Side-chain changes in a minibinder against a Prevotella anti-sigma factor antagonist

The starting design was a 93-residue minibinder that laid two helices across a mostly helical face of an anti-sigma factor antagonist from an unclassified Prevotella. No experimental data stand behind the structures or binding outcomes described here; all are predictions.

Target sequence: MDFEVYQIGEQLDSFNSQEVQDGIKAIMDKGSNVVIDMTACDYISSTGLRVLLYSKKVTAAKGLNLYLVGVRDKVKDVMEVTGFNTFFESFSTMEECMEKVKE

Starting design: NNEEEEEREEVLMDLLEIMLDVVDEIGESAPDGLSPEELKILYRVLYRFLKRFLKENPIEDEDKEAYVESFRRYLKENLDEIVEEFLEEIRRQ

From binder helix 1, Leu12, Met13, Leu16, Met19 and Leu20 covered a patch around target Leu49, Leu53, Thr82, Phe84 and Phe87. Alongside, binder Asp14 and Glu17 paired with target Lys57, and binder Asp21 and Asp24 with target Arg50. From helix 2, Tyr43 and Tyr47 met the surface around target Thr82, Lys40 paired with target Asp77, and Pro36 touched the target's own Tyr43. All mutations below were made in the binder.

In trial 1, the M13L/K40L variant was predicted to gain affinity over the starting design. Binder Leu13 kept methionine's contacts with target Leu53, Lys56, Lys57 and Phe87, while Leu40 exchanged the salt bridge to target Asp77 for packing against Asp77, Val78 and Val81. Covering the valines with a nonpolar side chain may have helped, although neither mutation was tested alone. Both were carried forward in the best design so far.

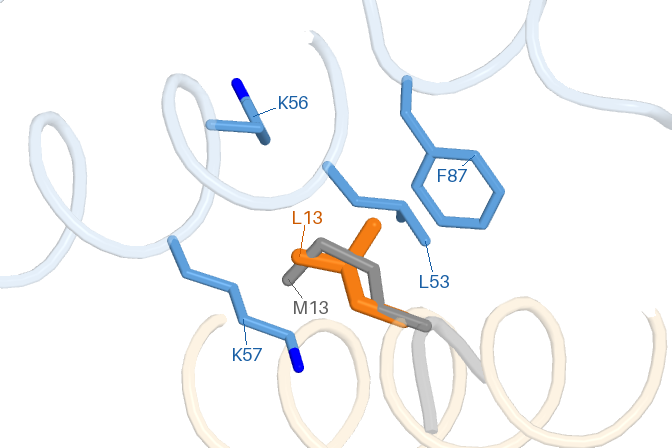
M13L beside target Leu53, Lys56, Lys57 and Phe87, with the old side chain gray, the new one orange and target residues blue. These views use one predicted model apiece and draw its polar contacts as dashes; the text follows the consensus of the predictions, so the two can differ.

In trial 2, the M19Q/L20A/R44I mutations severely compromised predicted affinity and were dropped. Binder Ala20 kept a backbone hydrogen bond to target Arg50 but no longer reached Leu49 or Phe84, and binder Gln19 lost hold of target Thr82. New packing of binder Ile44 on target Val81 apparently could not offset the thinner nonpolar cover.

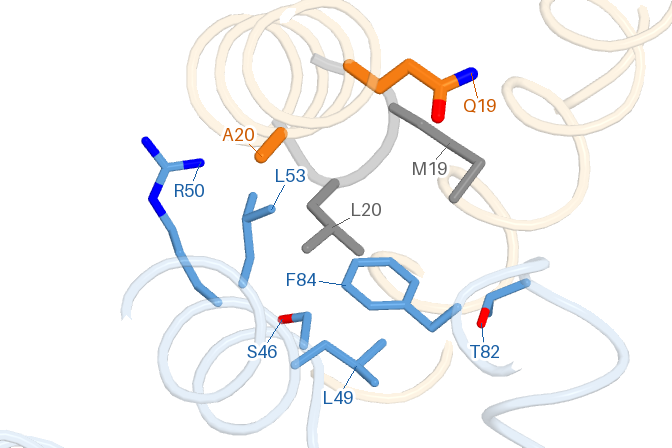
L20A and M19Q near target Leu49, Arg50, Thr82 and Phe84.

When E9F/Y47W was made in trial 3, modelled binding went down. Binder Phe9 touched target Lys56 as well as Phe87, whereas Trp47 stayed on target Thr82 and Gly83 but left Val81. The larger side chains may have fitted less well, but the contacts gave no clear cause.

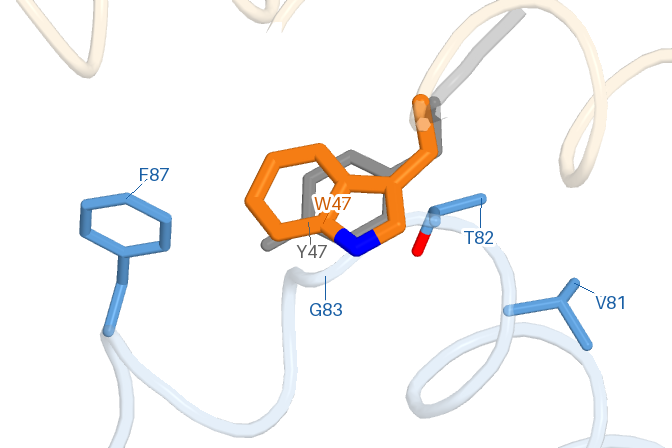
Y47W near target Val81, Thr82, Gly83 and Phe87.

Trial 4 concerned L13Y/L16Q, which greatly hurt predicted binding. Binder Tyr13 had the same partners as leucine. Binder Gln16 gained a hydrogen bond to the backbone of target Thr82 but lost Leu53, and binder Met19 and Leu20 slipped off target Thr82 and Leu49, respectively. Burying a polar amide against target Phe84 and Phe87 probably cost more than the new bond returned.

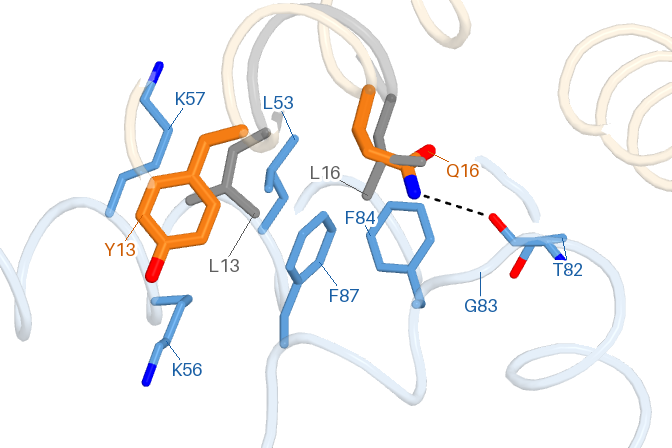
L13Y and L16Q among target Leu53, Lys57, Thr82, Phe84 and Phe87.

For the E9D/D24E/Y43M variant of trial 5, computed binding was on par with the best design so far, which was retained. Binder Met43 gave up tyrosine's hydrogen bond to the target Ser46 backbone and its contacts with Leu49 and Val78, lying instead against target Thr82 and Phe84. Binder Glu24 preserved the salt bridge to target Arg50, and Asp9 only grazed target Phe87. A flexible hydrophobic side chain thus seemed able to stand in for the ring, at least in this combination.

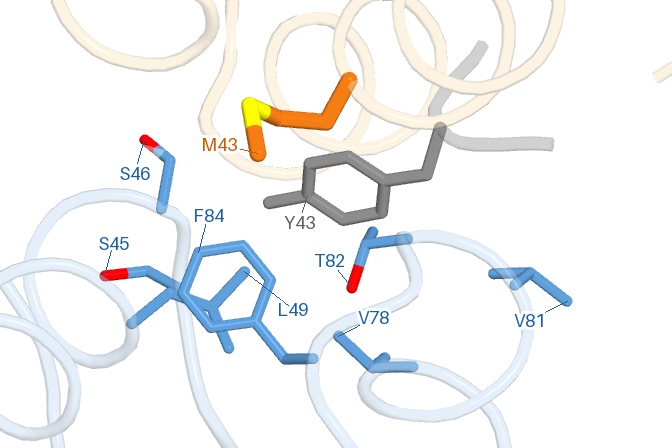
Y43M near target Ser46, Leu49, Val78, Thr82 and Phe84.

The L13D/E17L/D24Q variant of trial 6 was expected to lose much of its affinity. Binder Asp13 formed a salt bridge with target Lys56 but left Phe87 and placed a charge against Leu53. Binder Leu17 and Gln24 still reached target Lys57 and Arg50, respectively, but could no longer pair with their charges. Both the oily patch and its basic rim were probably less well matched.

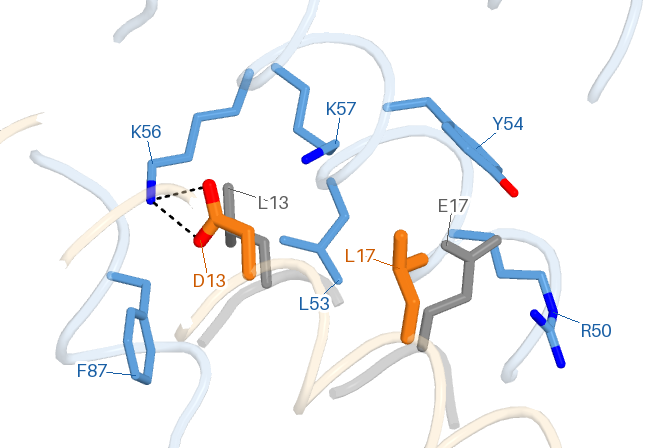
L13D and E17L beside target Leu53, Tyr54, Lys56, Lys57 and Phe87.

In trial 7, the D24E/R44N/Y47F mutations sharply reduced computed affinity. Binder Phe47 lost target Val81, which binder Asn44, like the arginine before it, scarcely reached. Elsewhere, binder Met19 left target Thr82, and Leu20 lost its backbone hydrogen bond to target Arg50. Since Glu24 kept its salt bridge and had been tolerated in trial 5, the helix 2 mutations were the likelier cause, though the contacts changed little for so large a loss.

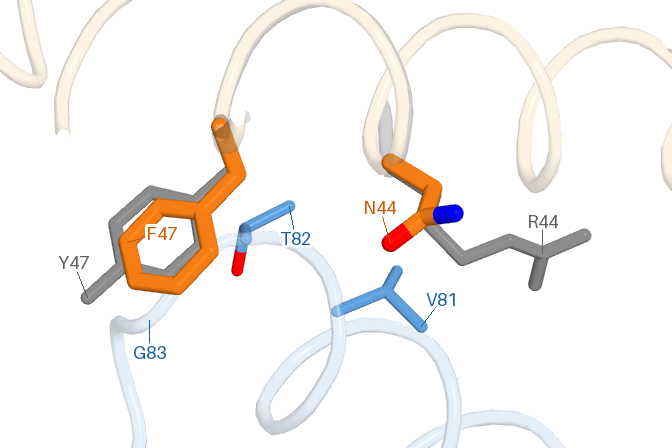
Y47F and R44N near target Val81, Thr82 and Gly83.

With D21L/Y43S in trial 8, predicted binding fell steeply. Binder Leu21 could not maintain the salt bridge to target Arg50, and Ser43 was too short to reproduce tyrosine's packing on target Leu49, Val78 and Thr82 or its bond to Ser46. Unlike methionine, serine presumably left this hydrophobic site underfilled.

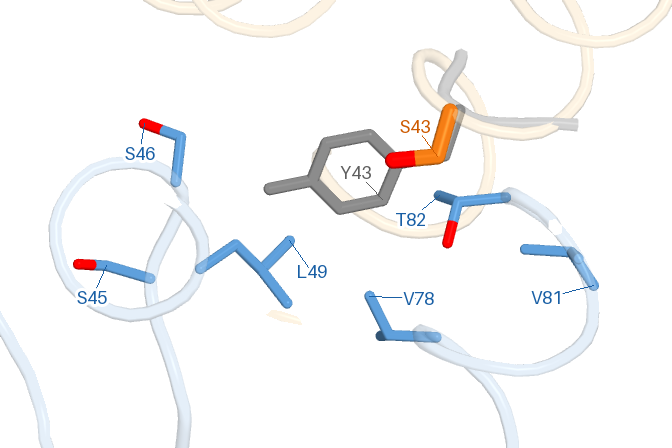
Y43S facing target Ser46, Leu49, Val78, Val81 and Thr82.

Trial 9 turned to L13F/L16F/L39A, which badly hurt modelled binding. Binder Phe13 kept leucine's partners, while Phe16 shifted from target Leu53 toward Gly83; binder position 39 was marginal before and after. Binder Met19, Leu20 and Asp24 lost their respective contacts with target Thr82, Leu49 and Ser46, suggesting that the bulkier rings disturbed the seating of helix 1.

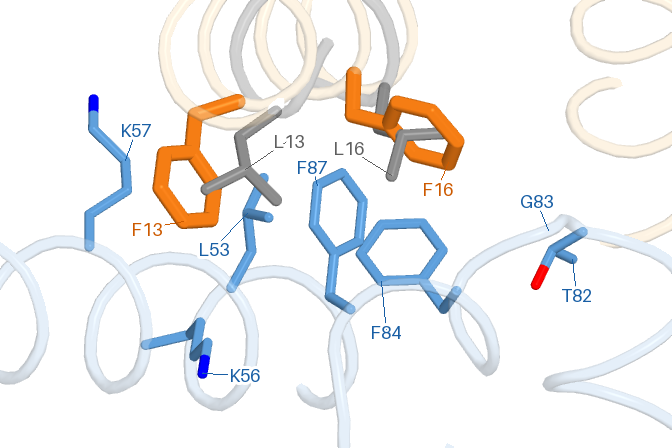
L13F and L16F among target Leu53, Lys56, Gly83, Phe84 and Phe87.

Trial 10 assessed L13Y/L40Y, whose predicted binding was weaker than that of the best design so far. Both tyrosines touched the same target residues as the leucines had, and only the contact of binder Glu9 with target Phe87 disappeared. The contacts explained little, although leucine may simply have fitted better than a larger, partly polar ring.

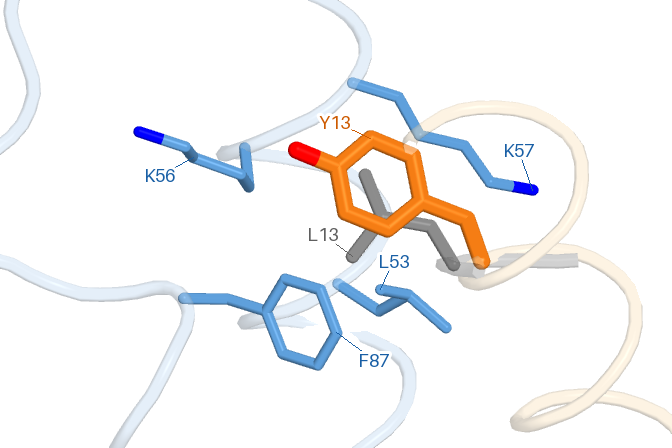
L13Y beside target Leu53, Lys56, Lys57 and Phe87.

In trial 11, the D14A/M19K variant was predicted to lose affinity. Binder Ala14 removed a salt bridge to target Lys57, and Lys19 replaced methionine's packing on target Thr82 with a hydrogen bond to its backbone. Both mutations also made helix 1 less negative, which may have been unfavorable opposite a basic surface.

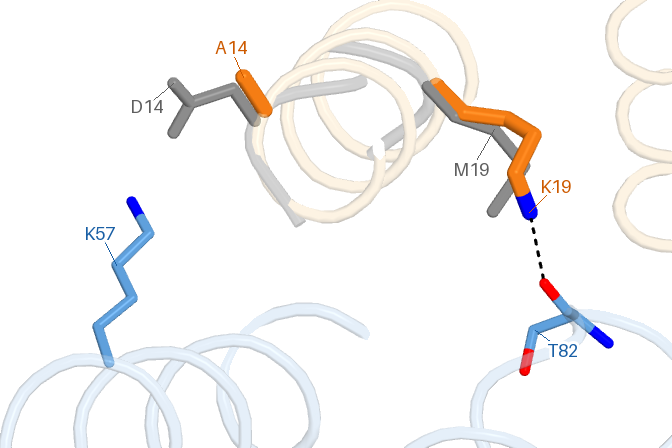
M19K and D14A with target Thr82 and Lys57.

The E9V/E17D/Y43H mutations of trial 12 heavily compromised modelled affinity. Of tyrosine's partners, binder His43 retained only target Thr82, and binder Val9 hardly reached target Phe87. Binder Asp17 kept its salt bridge to target Lys57 and added one to Arg50, so the smaller, more polar ring at position 43 was the most plausible liability.

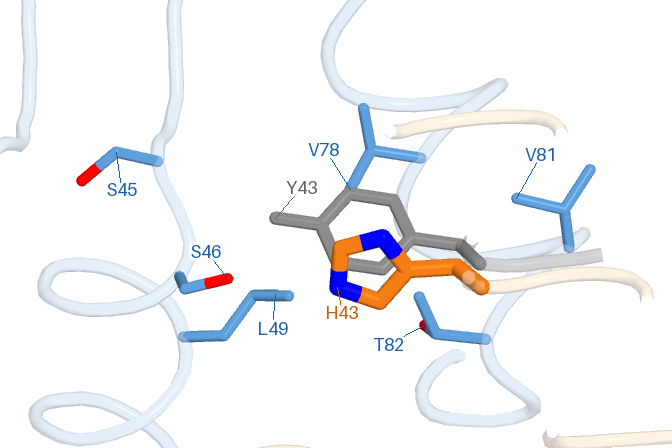
Y43H near target Ser46, Leu49, Val78 and Thr82.

When D24S/Y47L was introduced in trial 13, computed binding dropped markedly. Binder Ser24 offered target Arg50 only a hydrogen bond in place of a salt bridge and no longer bonded to Ser46. Binder Leu47 touched target Thr82 but neither Val81 nor Gly83. The lost charge and the lost ring surface could each have contributed.

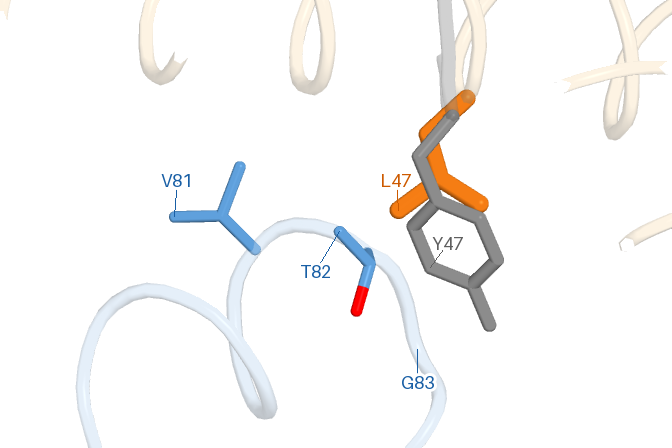
Y47L near target Val81, Thr82 and Gly83.

Trial 14 concerned E9F/L40M/Y43N, which was very damaging to predicted binding. Binder Asn43 held only target Thr82, and Met40 stayed on target Val78 and Val81 but left Asp77. Binder Phe9 again added contact with target Lys56. As in trials 8 and 12, a smaller polar residue at binder position 43 accompanied a large loss, though it was not isolated here either.

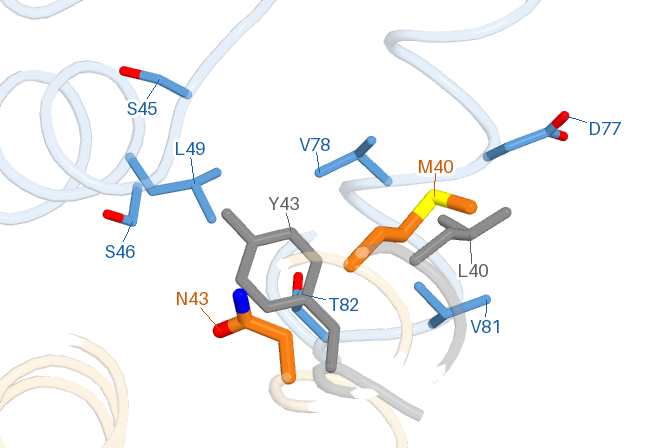
L40M and Y43N near target Leu49, Asp77, Val78, Val81 and Thr82.

For the E7R/L12Q/P36F variant of trial 15, predicted binding was stronger than that of the best design so far, still the one from trial 1. There, binder Pro36 had no stable contact, whereas Phe36 lay against target Tyr43, Lys74 and Val78. Binder Arg7 made no lasting contact and Gln12 remained on target Phe87, while binder Leu40 and Tyr47 ceded target Val81 to binder Tyr43. The added aromatic packing was the likeliest source of the gain, but it was not tested separately. All three mutations were carried forward.

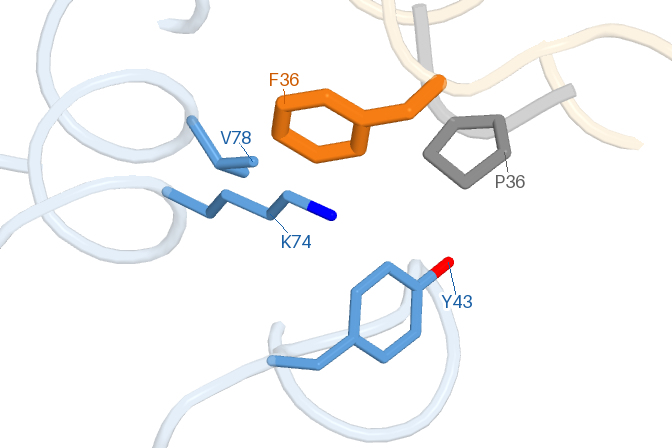
P36F beside target Tyr43, Lys74 and Val78.

In trial 16, the E9F/E17Y/Y47W variant was expected to lose affinity relative to this new best design. Binder Trp47 spread onto target Val81 and Phe87, and Tyr17 hydrogen-bonded to the backbone of target Tyr54. However, the salt bridges from binder Glu9 to target Lys56 and from Glu17 to target Lys57 were gone, and the added packing apparently did not repay them.

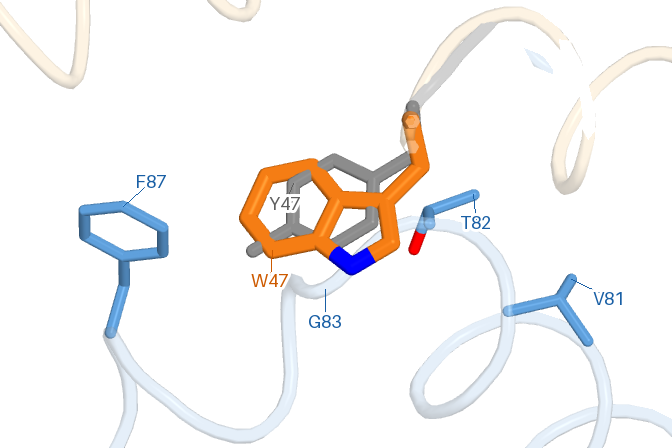
Y47W with target Val81, Thr82, Gly83 and Phe87.

In trial 17, the L13Q/L40F mutations severely reduced predicted affinity. Binder Phe40 added contact with target Val81, but binder Gln13 and Glu9 both lost target Lys56, and binder Leu16 left target Leu53. A polar amide between target Leu53 and Phe87 probably suited the site poorly, although a cost from the ring at position 40 could not be excluded.

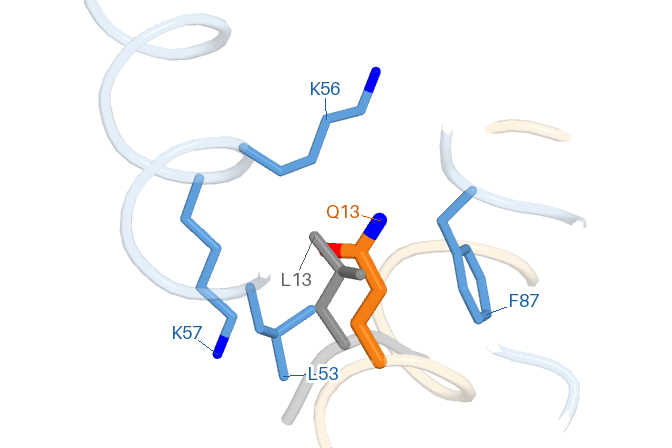
L13Q beside target Leu53, Lys56, Lys57 and Phe87.

The best design overall came from trial 15 and carried E7R/L12Q/M13L/P36F/K40L. It was predicted to bind far better than the starting design, and its interface was modelled with confidence.

Final design: NNEEEERREEVQLDLLEIMLDVVDEIGESAPDGLSFEELLILYRVLYRFLKRFLKENPIEDEDKEAYVESFRRYLKENLDEIVEEFLEEIRRQ

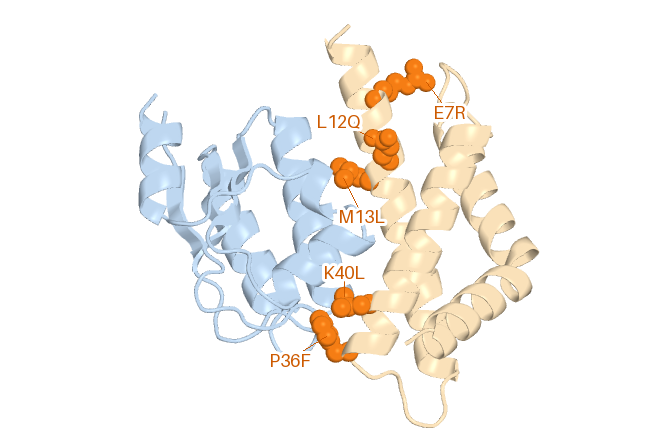
The whole final complex, with the target pale blue, the binder pale orange and the side chains that differ from the start shown as orange spheres.

Because every trial combined mutations, preferences at single positions remain inferences. On binder helix 1, the predictions favored aliphatic side chains, Leu13, Leu16, Met19 and Leu20, over the patch formed by target Leu49, Leu53, Thr82, Phe84 and Phe87. They also favored an acidic border, with binder Glu9 facing target Lys56, Asp14 and Glu17 facing target Lys57, and Asp21 and Asp24 facing target Arg50. Variants that put polar residues, aromatic rings or alanine into that core, or removed the border's salt bridges, fared worse.

On binder helix 2, the predictions favored Phe36 against target Tyr43, Lys74 and Val78, Leu40 over target Asp77 and Val78, and Tyr47 on target Thr82 and Gly83. Binder position 43 appeared to need a large, mostly nonpolar side chain, tyrosine or possibly methionine, more than a hydrogen bond, which the final model lacked there. The choices to avoid on this helix were small or polar replacements for Tyr43 and, less certainly, aromatic rings at position 40 and substitutes for Tyr47.